# Reshaping a minibinder against UPF0102 protein COCCU_08905

The binder covered an arginine-rich helix, together with nearby loop and strand residues, on the UPF0102 protein COCCU_08905 of *Corynebacterium occultum*. This 72-residue minibinder met that surface with its second and third helices and the loop between them.

Target sequence: MGDQHNRRVMLGKQGEAYTADFYRERGAEIIGRNISYPIGEIDIIAREPDGTCVFIEVKTRSTLDFGGAESVTPAKRRRIRAAAARWLGERSGPAKAGVNIRFDVMLLVSNQQGGFHIDLIEGI

Starting binder: MSKETLKKLIKLITKYFKKMIKDVEKGDKKALEKHVIELVMEVSELLEDEPEEIAVQTGIYRTYNKMKKLIN

A model of the two together, with the target as the first chain:
């Protein structure tokens, strides 16, 4: 197992943990992680205090890869939204029609000191 | 939603629900899941940026879940 592969896996896990803590510190509850369907995947699902359900894509990069805030492609956006619809359809009964939802992208750029620079894109 | 988009949506749902009903009659859970995914992907493209998008997709998955229970 190459060291570069292990570093990328650990960086991704660190980025997800950092993101979960970021939303928790803002008052949200983490209600799902690493949800995978054939149609698409969701990294984190958080419920904000006002009841809004937020579906979060986490992108973690090293300082060597830093660049613009690369957004999700239209095809990826459709897959994330379809996965969210499936997740919503499997949970609450009919009483959850009309729940407020939002889709966020958290871009994390690792600094060499063990922290992250954050670029949050809300409401994609 | 425009009338034209609504007509296209109804055609898509009708087409796929007919397939899904046959899947249930055959007890074919794999085909049922394949067809609901195809339907949702087509609906997702048709309703891109429409306010109804997620609600329609969620309703389709709830119907799928009920159909899946008929198979066991």
């Amino acid at each position: 197992m190459g060291d570069q592969h292990n570093r990328r896996v650990m960086l991704g896990k660190q980025g997800e943990a950092y993101t979960a803590d970021f939303y928790r510190e803002r008052g949200a509850e983490i209600i799902g992680r690493n949800i995978s369907y054939p149609i698409g995947e969701i990294d984190i699902i958080a419920r904000e205090p006002d009841g809004t359900c937020v579906f979060i894509e986490v992108k973690t990069r090293s300082t060597l890869d830093f660049g613009g805030a690369e957004s999700v492609t239209p095809a990826k956006r459709r897959r994330i939204r379809a996965a969210a619809a499936r997740w919503l359809g499997e949970r609450s009964g009919p009483a959850k029609a009309g729940v407020n939802i939002r889709f966020d992208v958290m871009l994390l750029v690792s600094n060499q000191q063990g922290g992250f620079h954050i670029d949050l894109i809300e409401g994609i | 939603m425009s009338k034209e988009t609504l007509k296209k949506l109804i055609k898509l749902i009708t087409k796929y629900f007919k397939k899904m009903i046959k899947d249930v009659e055959k007890g074919d859970k794999k085909a049922l899941e394949k067809h609901v995914i195809e339907l949702v992907m087509e609906v997702s493209e048709l309703l891109e940026d429409e306010p109804e998008e997620i609600a329609v997709q969620t309703g389709i998955y709830r119907t799928y879940n009920k159909m899946k229970k008929l198979i066991n």

All structures and outcomes here were predicted by computation, and none was verified by experiment. Each candidate was made from, and compared with, the best design so far, called the reference.

## Arginine 62 to lysine

In the binder's third helix, Arg62 rested against target Gly89. With lysine there, predicted affinity fell sharply. The candidate could not be placed reliably on the target, so the cost of this conservative substitution went unexplained.

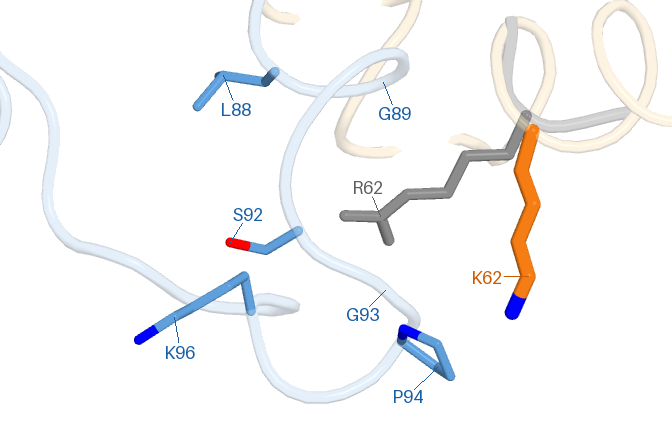
Arginine 62 to lysine, overlaid on the reference pose near target Leu88 and Gly89, with the old side chain gray, the new one orange and target residues blue. In every panel, a dashed line is a polar contact in that particular model; some don't hold up in repeat predictions, and the text doesn't count them.

## Glutamate 48 to serine and tyrosine 61 to aspartate

Glu48, in the binder's loop, formed a salt bridge with target Arg78, while third-helix Tyr61 lay against target Arg86. This candidate was a far poorer predicted binder. It had no dependable pose; losing the charge pair, the aromatic ring or both may have been responsible.

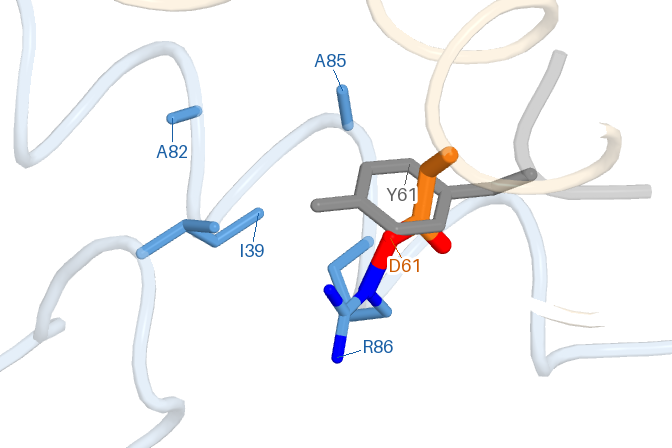
Tyrosine 61 to aspartate, near target Ala85 and Arg86.

## Isoleucine 37 to phenylalanine and glutamate 53 to phenylalanine

The binder's second-helix Ile37 touched target Pro38 and Ile39, and third-helix Glu53 lay along target Arg81, pairing with its charge. Predicted binding was reduced. The binding mode became uncertain, leaving added bulk and the lost charge as possible causes.

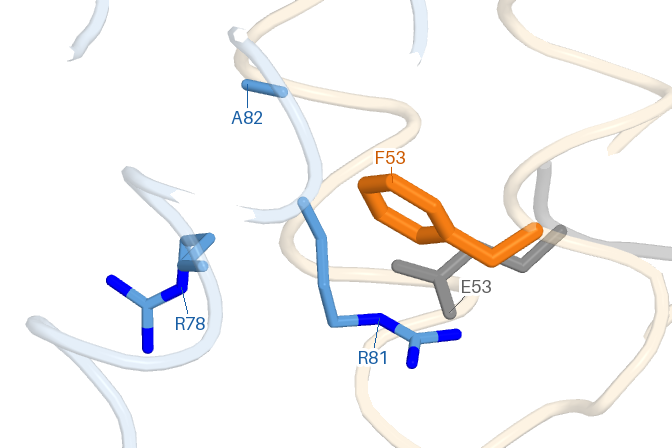
Glutamate 53 to phenylalanine, near target Arg78, Arg81 and Ala82.

## Glutamate 53 to aspartate and threonine 58 to tryptophan

This candidate shortened the acid paired with target Arg81 and enlarged third-helix Thr58, which touched target Leu88. Predicted affinity fell. Asp53 kept the salt bridge but lost the packing. Trp58 hydrogen-bonded to the Leu88 backbone and reached target Pro94, Ala95 and Lys96, so a wider footprint did not guarantee a gain.

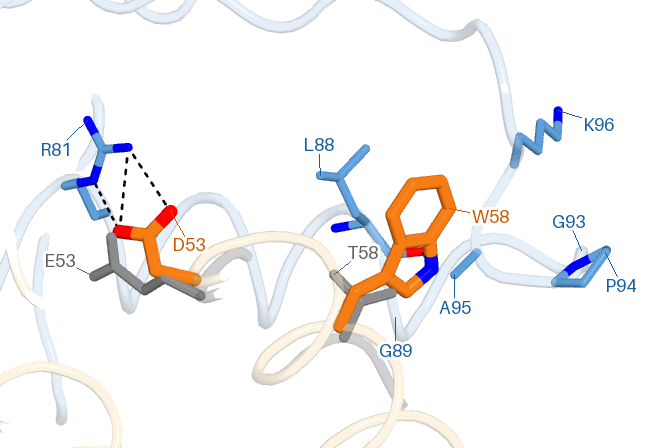
Threonine 58 to tryptophan and glutamate 53 to aspartate, with target Arg81, Leu88 and Pro94.

## Glutamine 57 to methionine and arginine 62 to lysine

On the binder's third helix, Gln57 contacted target Ala85 and Arg62 contacted target Gly89. Predicted binding was greatly improved, and both substitutions entered the reference.

Met57 lay against target Arg81 as well as Ala85, Lys62 stayed on Gly89, and binder Val40 gained contact with target Ala82. Because Lys62 alone had fared badly, methionine appeared to make the difference. Its flexible, nonpolar chain probably suited the alanine methyl group and the hydrocarbon stem of the arginine.

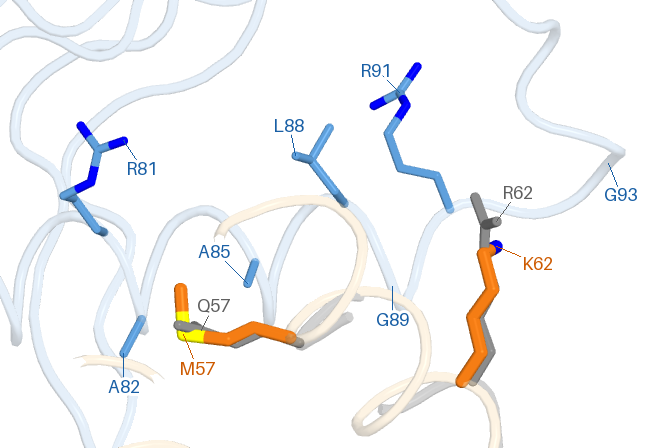
Arginine 62 to lysine and glutamine 57 to methionine, with target Arg81, Ala85 and Gly89.

## Glutamate 48 to tyrosine and tyrosine 61 to leucine

In the new reference, binder Glu48 paired with target Arg78, and binder Tyr61 covered target Ala85 and Arg86. Replacing both made predicted affinity fall steeply. No reliable complex emerged, perhaps because tyrosine lacks the acid's charge and leucine lacks the ring's broad face.

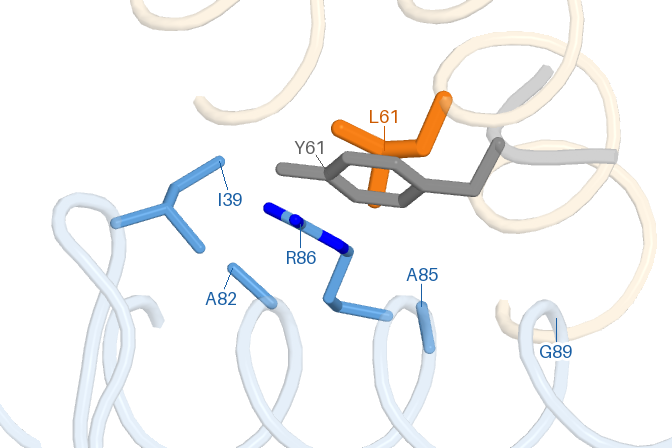
Tyrosine 61 to leucine, near target Ala85 and Arg86.

## Threonine 58 to tyrosine

The binder's small Thr58 sat against target Leu88. Tyrosine in its place gave a much poorer predicted binder. The ring still touched Leu88 and extended to target Gly89 and Lys96, so lost contacts did not explain the result. Together with the tryptophan candidate, this suggested that large aromatics fitted poorly here.

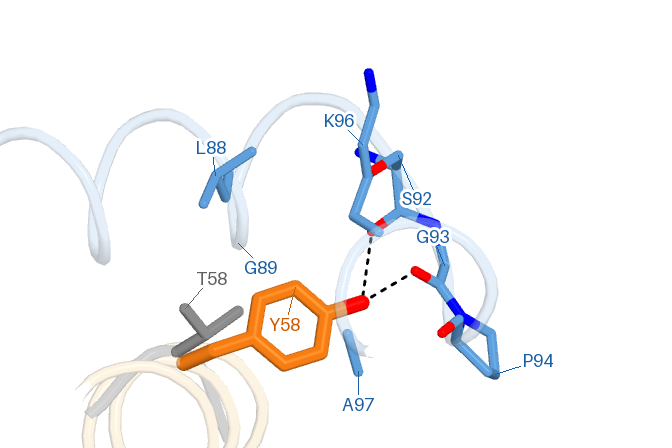
Threonine 58 to tyrosine, with target Leu88, Gly89 and Lys96.

## Glutamate 33 to aspartate and lysine 68 to arginine

Target Arg86 formed a salt bridge with the binder's second-helix Glu33 and lay near the like charge of third-helix Lys68. Predicted binding was essentially unchanged, and the reference stayed. Neither new residue held a steady target contact. The lost attraction and relieved repulsion may have cancelled, or both may have been minor.

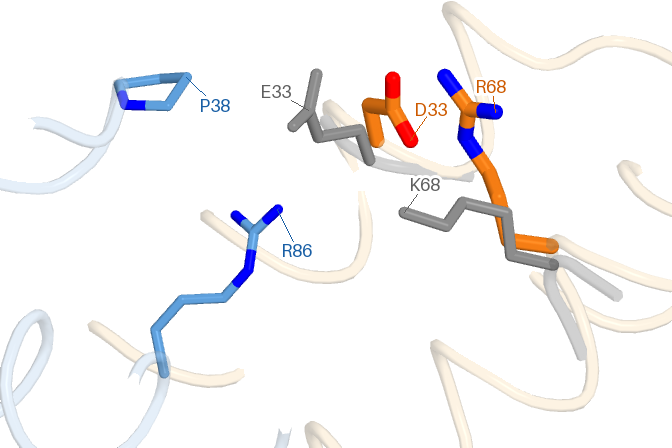
Glutamate 33 to aspartate and lysine 68 to arginine, with target Pro38 and Arg86.

## Glutamate 33 to valine and isoleucine 54 to valine

Binder Glu33 paired with target Arg86, while third-helix Ile54 nestled against target Arg81, Ile101 and Phe103. With valine at both sites, predicted affinity fell a long way. The pose was unresolved, but since the Glu33 bridge had just seemed dispensable, the shorter side chain at 54 was a plausible, unproven cause.

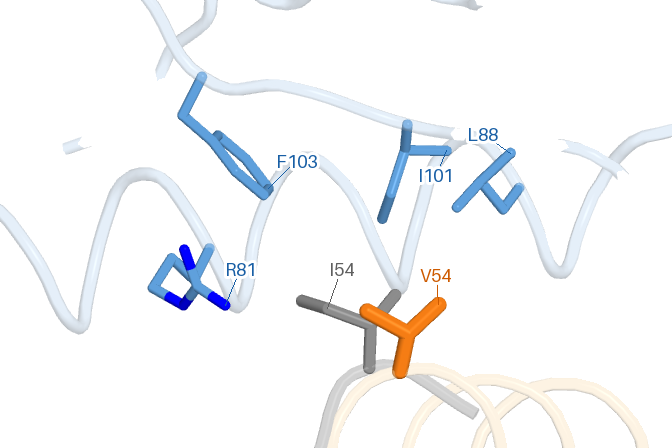
Isoleucine 54 to valine, overlaid on the reference pose beside target Arg81, Ile101 and Phe103.

## Glutamate 53 to isoleucine and tyrosine 61 to methionine

Nonpolar chains replaced binder Glu53, the partner of target Arg81, and binder Tyr61, which covered target Ala85 and Arg86. Predicted binding was greatly reduced.

Both new residues kept the packing, and binder Glu48 gained a backbone hydrogen bond to Arg81. However, salt bridges vanished from binder positions 53, 33 and 49 to target Arg81, Arg86 and Arg77, respectively, and binder Met41 left target Ile39. Weaker charge pairing probably contributed.

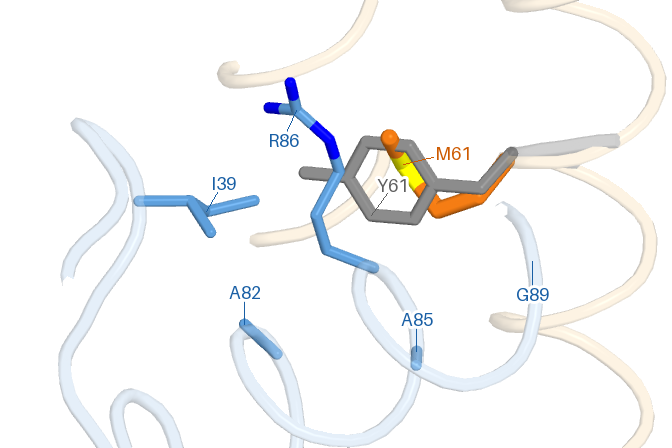
Tyrosine 61 to methionine, near target Ala85 and Arg86.

## Methionine 57 to isoleucine

Binder Met57 spanned target Arg81 and Ala85. The isoleucine candidate was a far poorer predicted binder. Ile57 reached only Ala85. Binder Thr58 gained a hydrogen bond to that alanine's backbone, but binder Tyr61 lost touch with Ala85, and binder Asn65 lost its hydrogen bond to the target's Gly89 backbone. Methionine's length and flexibility seemed to matter beyond its nonpolar character.

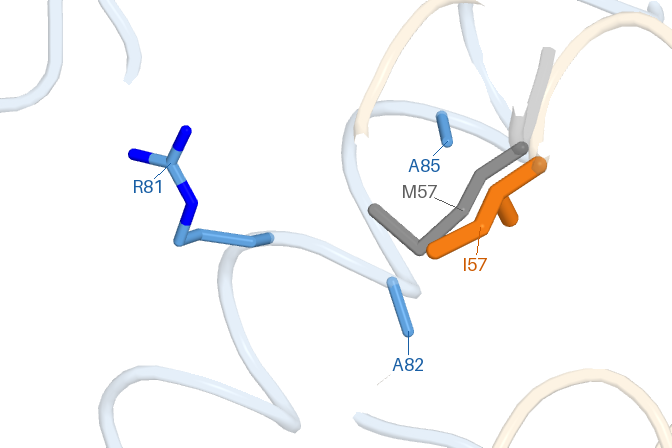
Methionine 57 to isoleucine, with target Arg81, Ala82 and Ala85.

## Methionine 41 to isoleucine and aspartate 49 to tryptophan

Met41, in the binder's second helix, touched target Ile39, and loop residue Asp49 paired with target Arg77. Predicted affinity held about level, and neither substitution was kept. Ile41 still met Ile39, while Trp49 leaned on Arg77. New packing by binder Ile37 on target Pro38, and by binder Glu45 and Glu48 on target Arg78, may have offset the lost bridge.

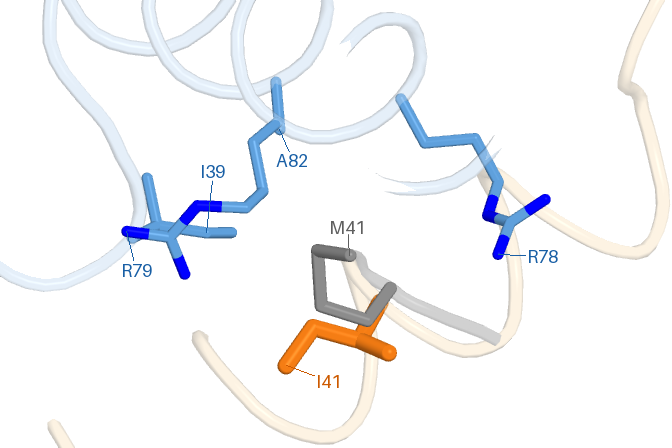
Methionine 41 to isoleucine, near target Ile39 and Arg78.

## Isoleucine 37 to aspartate

Binder Ile37 made a nonpolar contact with target Ile39. With aspartate there, predicted affinity rose, and this candidate became the reference. Asp37 still touched Ile39 and added a salt bridge to target Arg86. That pairing likely outweighed the loss of contact between binder Val40 and Ile39.

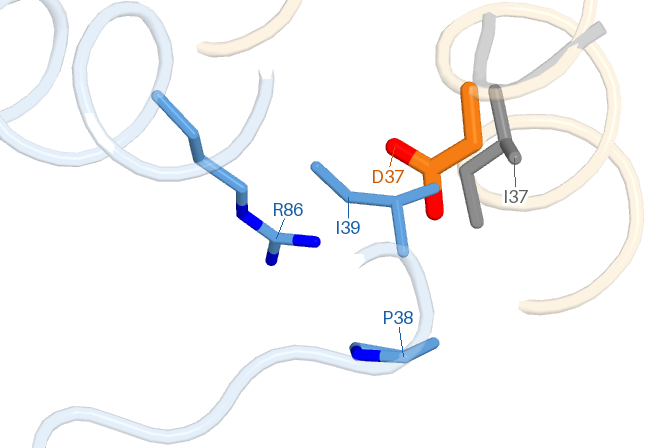
Isoleucine 37 to aspartate, with target Pro38, Ile39 and Arg86.

## Aspartate 37 to leucine and tyrosine 61 to tryptophan

Binder Asp37 engaged target Ile39 and Arg86, and binder Tyr61 lay over target Ala85 and Arg86. The two substitutions reduced predicted binding. Leu37 touched target Pro38 and Ile39, and Trp61 also reached Ile39. The extra packing apparently could not repay the lost Arg86 bridge and binder Ser44's lost contact with target Arg78.

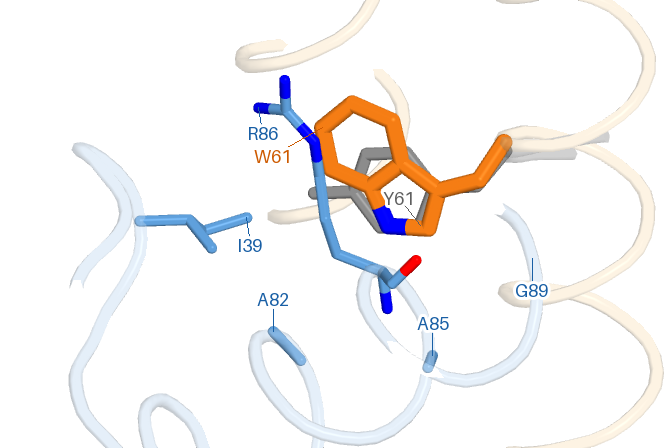
Tyrosine 61 to tryptophan, with target Ile39, Ala85 and Arg86.

## Isoleucine 54 to tyrosine and tyrosine 61 to leucine

In this reference, binder Ile54 met target Arg81 and Phe103, while binder Tyr61 met target Ala85 and Arg86. A large fall in predicted affinity followed. No trustworthy pose was found, so crowding at 54 could not be distinguished from loss of the ring at 61.

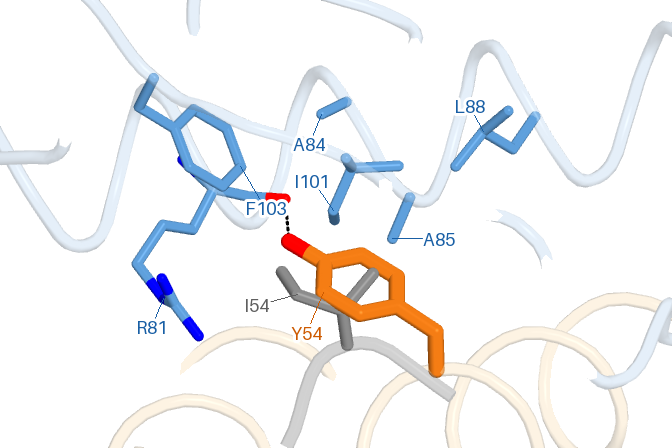
Isoleucine 54 to tyrosine, near target Arg81, Ile101 and Phe103.

## Isoleucine 54 to alanine

Here only binder Ile54, the neighbour of target Arg81 and Phe103, was changed. The result was a poorer predicted binder. Ala54 merely grazed target Ile101, binder Asp37 lost its bridge to target Arg86, and binder Glu53 no longer packed against Arg81. Isoleucine's bulk probably helped seat the wider interface.

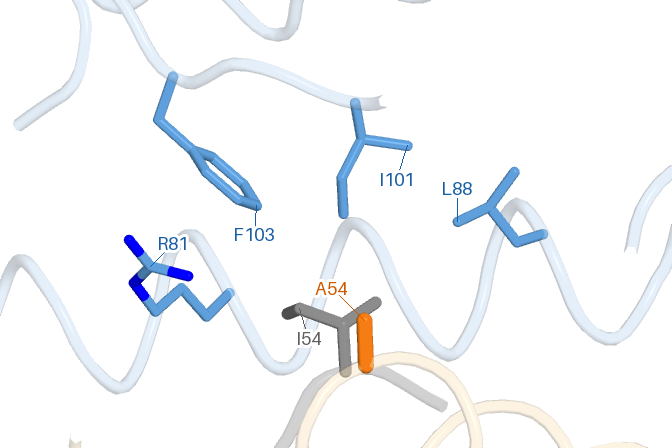
Isoleucine 54 to alanine, with target Arg81, Ile101 and Phe103.

## Valine 40 to alanine and glutamate 45 to leucine

On the binder's second helix, Val40 touched target Ala82 and Glu45 just brushed target Arg78. Predicted binding was about the same, so the reference stood. Ala40 had no lasting contact, but Leu45 settled against Arg78 and binder Met57 reached Ala82, possibly compensating.

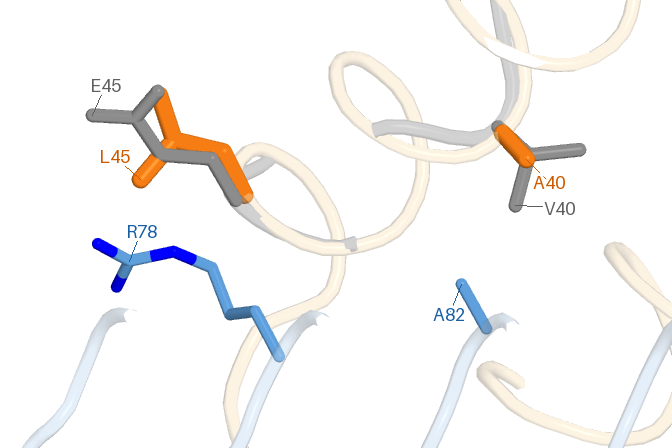
Glutamate 45 to leucine and valine 40 to alanine, with target Arg78 and Ala82.

## Aspartate 37 to serine and glutamate 53 to isoleucine

The binder's Asp37 and Glu53 formed salt bridges with target Arg86 and Arg81, respectively. Predicted affinity fell when both were replaced. Ser37 scarcely reached target Ile39, and Ile53 kept only the packing on Arg81. A new backbone hydrogen bond between binder Glu48 and Arg81 seemingly could not make up for the missing charges.

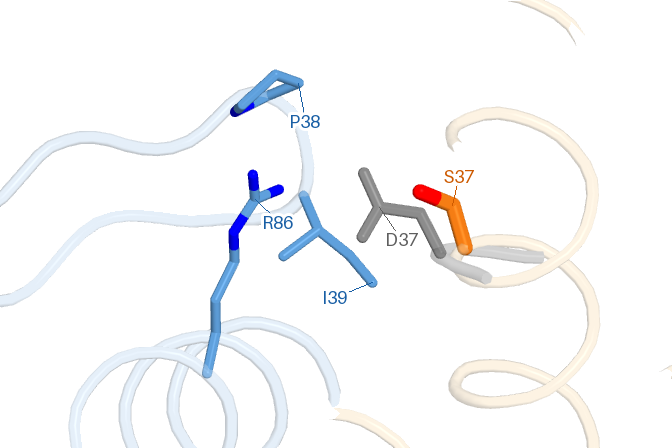
Aspartate 37 to serine, with target Pro38, Ile39 and Arg86.

## The final design and what the target favored

The best design carried isoleucine 37 to aspartate, glutamine 57 to methionine and arginine 62 to lysine. It was a far better predicted binder than the start, with a confidently modelled interface.

Final binder: MSKETLKKLIKLITKYFKKMIKDVEKGDKKALEKHVDELVMEVSELLEDEPEEIAVMTGIYKTYNKMKKLIN

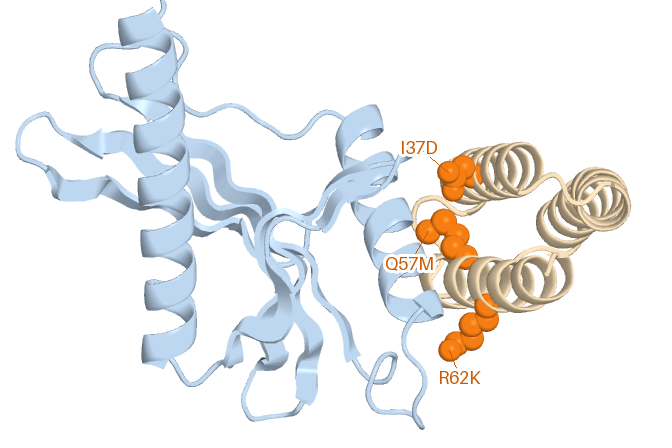
The whole final complex, with the target pale blue, the binder pale orange and the substituted side chains as orange spheres.

The predictions favored a closely fitted nonpolar centre on the binder's third helix: isoleucine at 54 against target Arg81 and Phe103, methionine at 57 across target Arg81 and Ala85, and a small threonine at 58 beside target Leu88. Tyrosine at 61 also seemed worth keeping, although it was never changed alone. Lysine at 62 had support only alongside Met57.

Around that centre, they favored binder acids facing target arginines, most clearly Asp37 with Arg86 and, on evidence from paired substitutions, Glu53 with Arg81 and Glu48 with Arg78. Binder positions 33, 40, 41, 45, 49 and 68 tolerated certain paired changes. The changes to avoid were shrinking 54, placing branched isoleucine at 57, putting large aromatics at 58 and possibly 54, and giving up the charges at 37 and 53.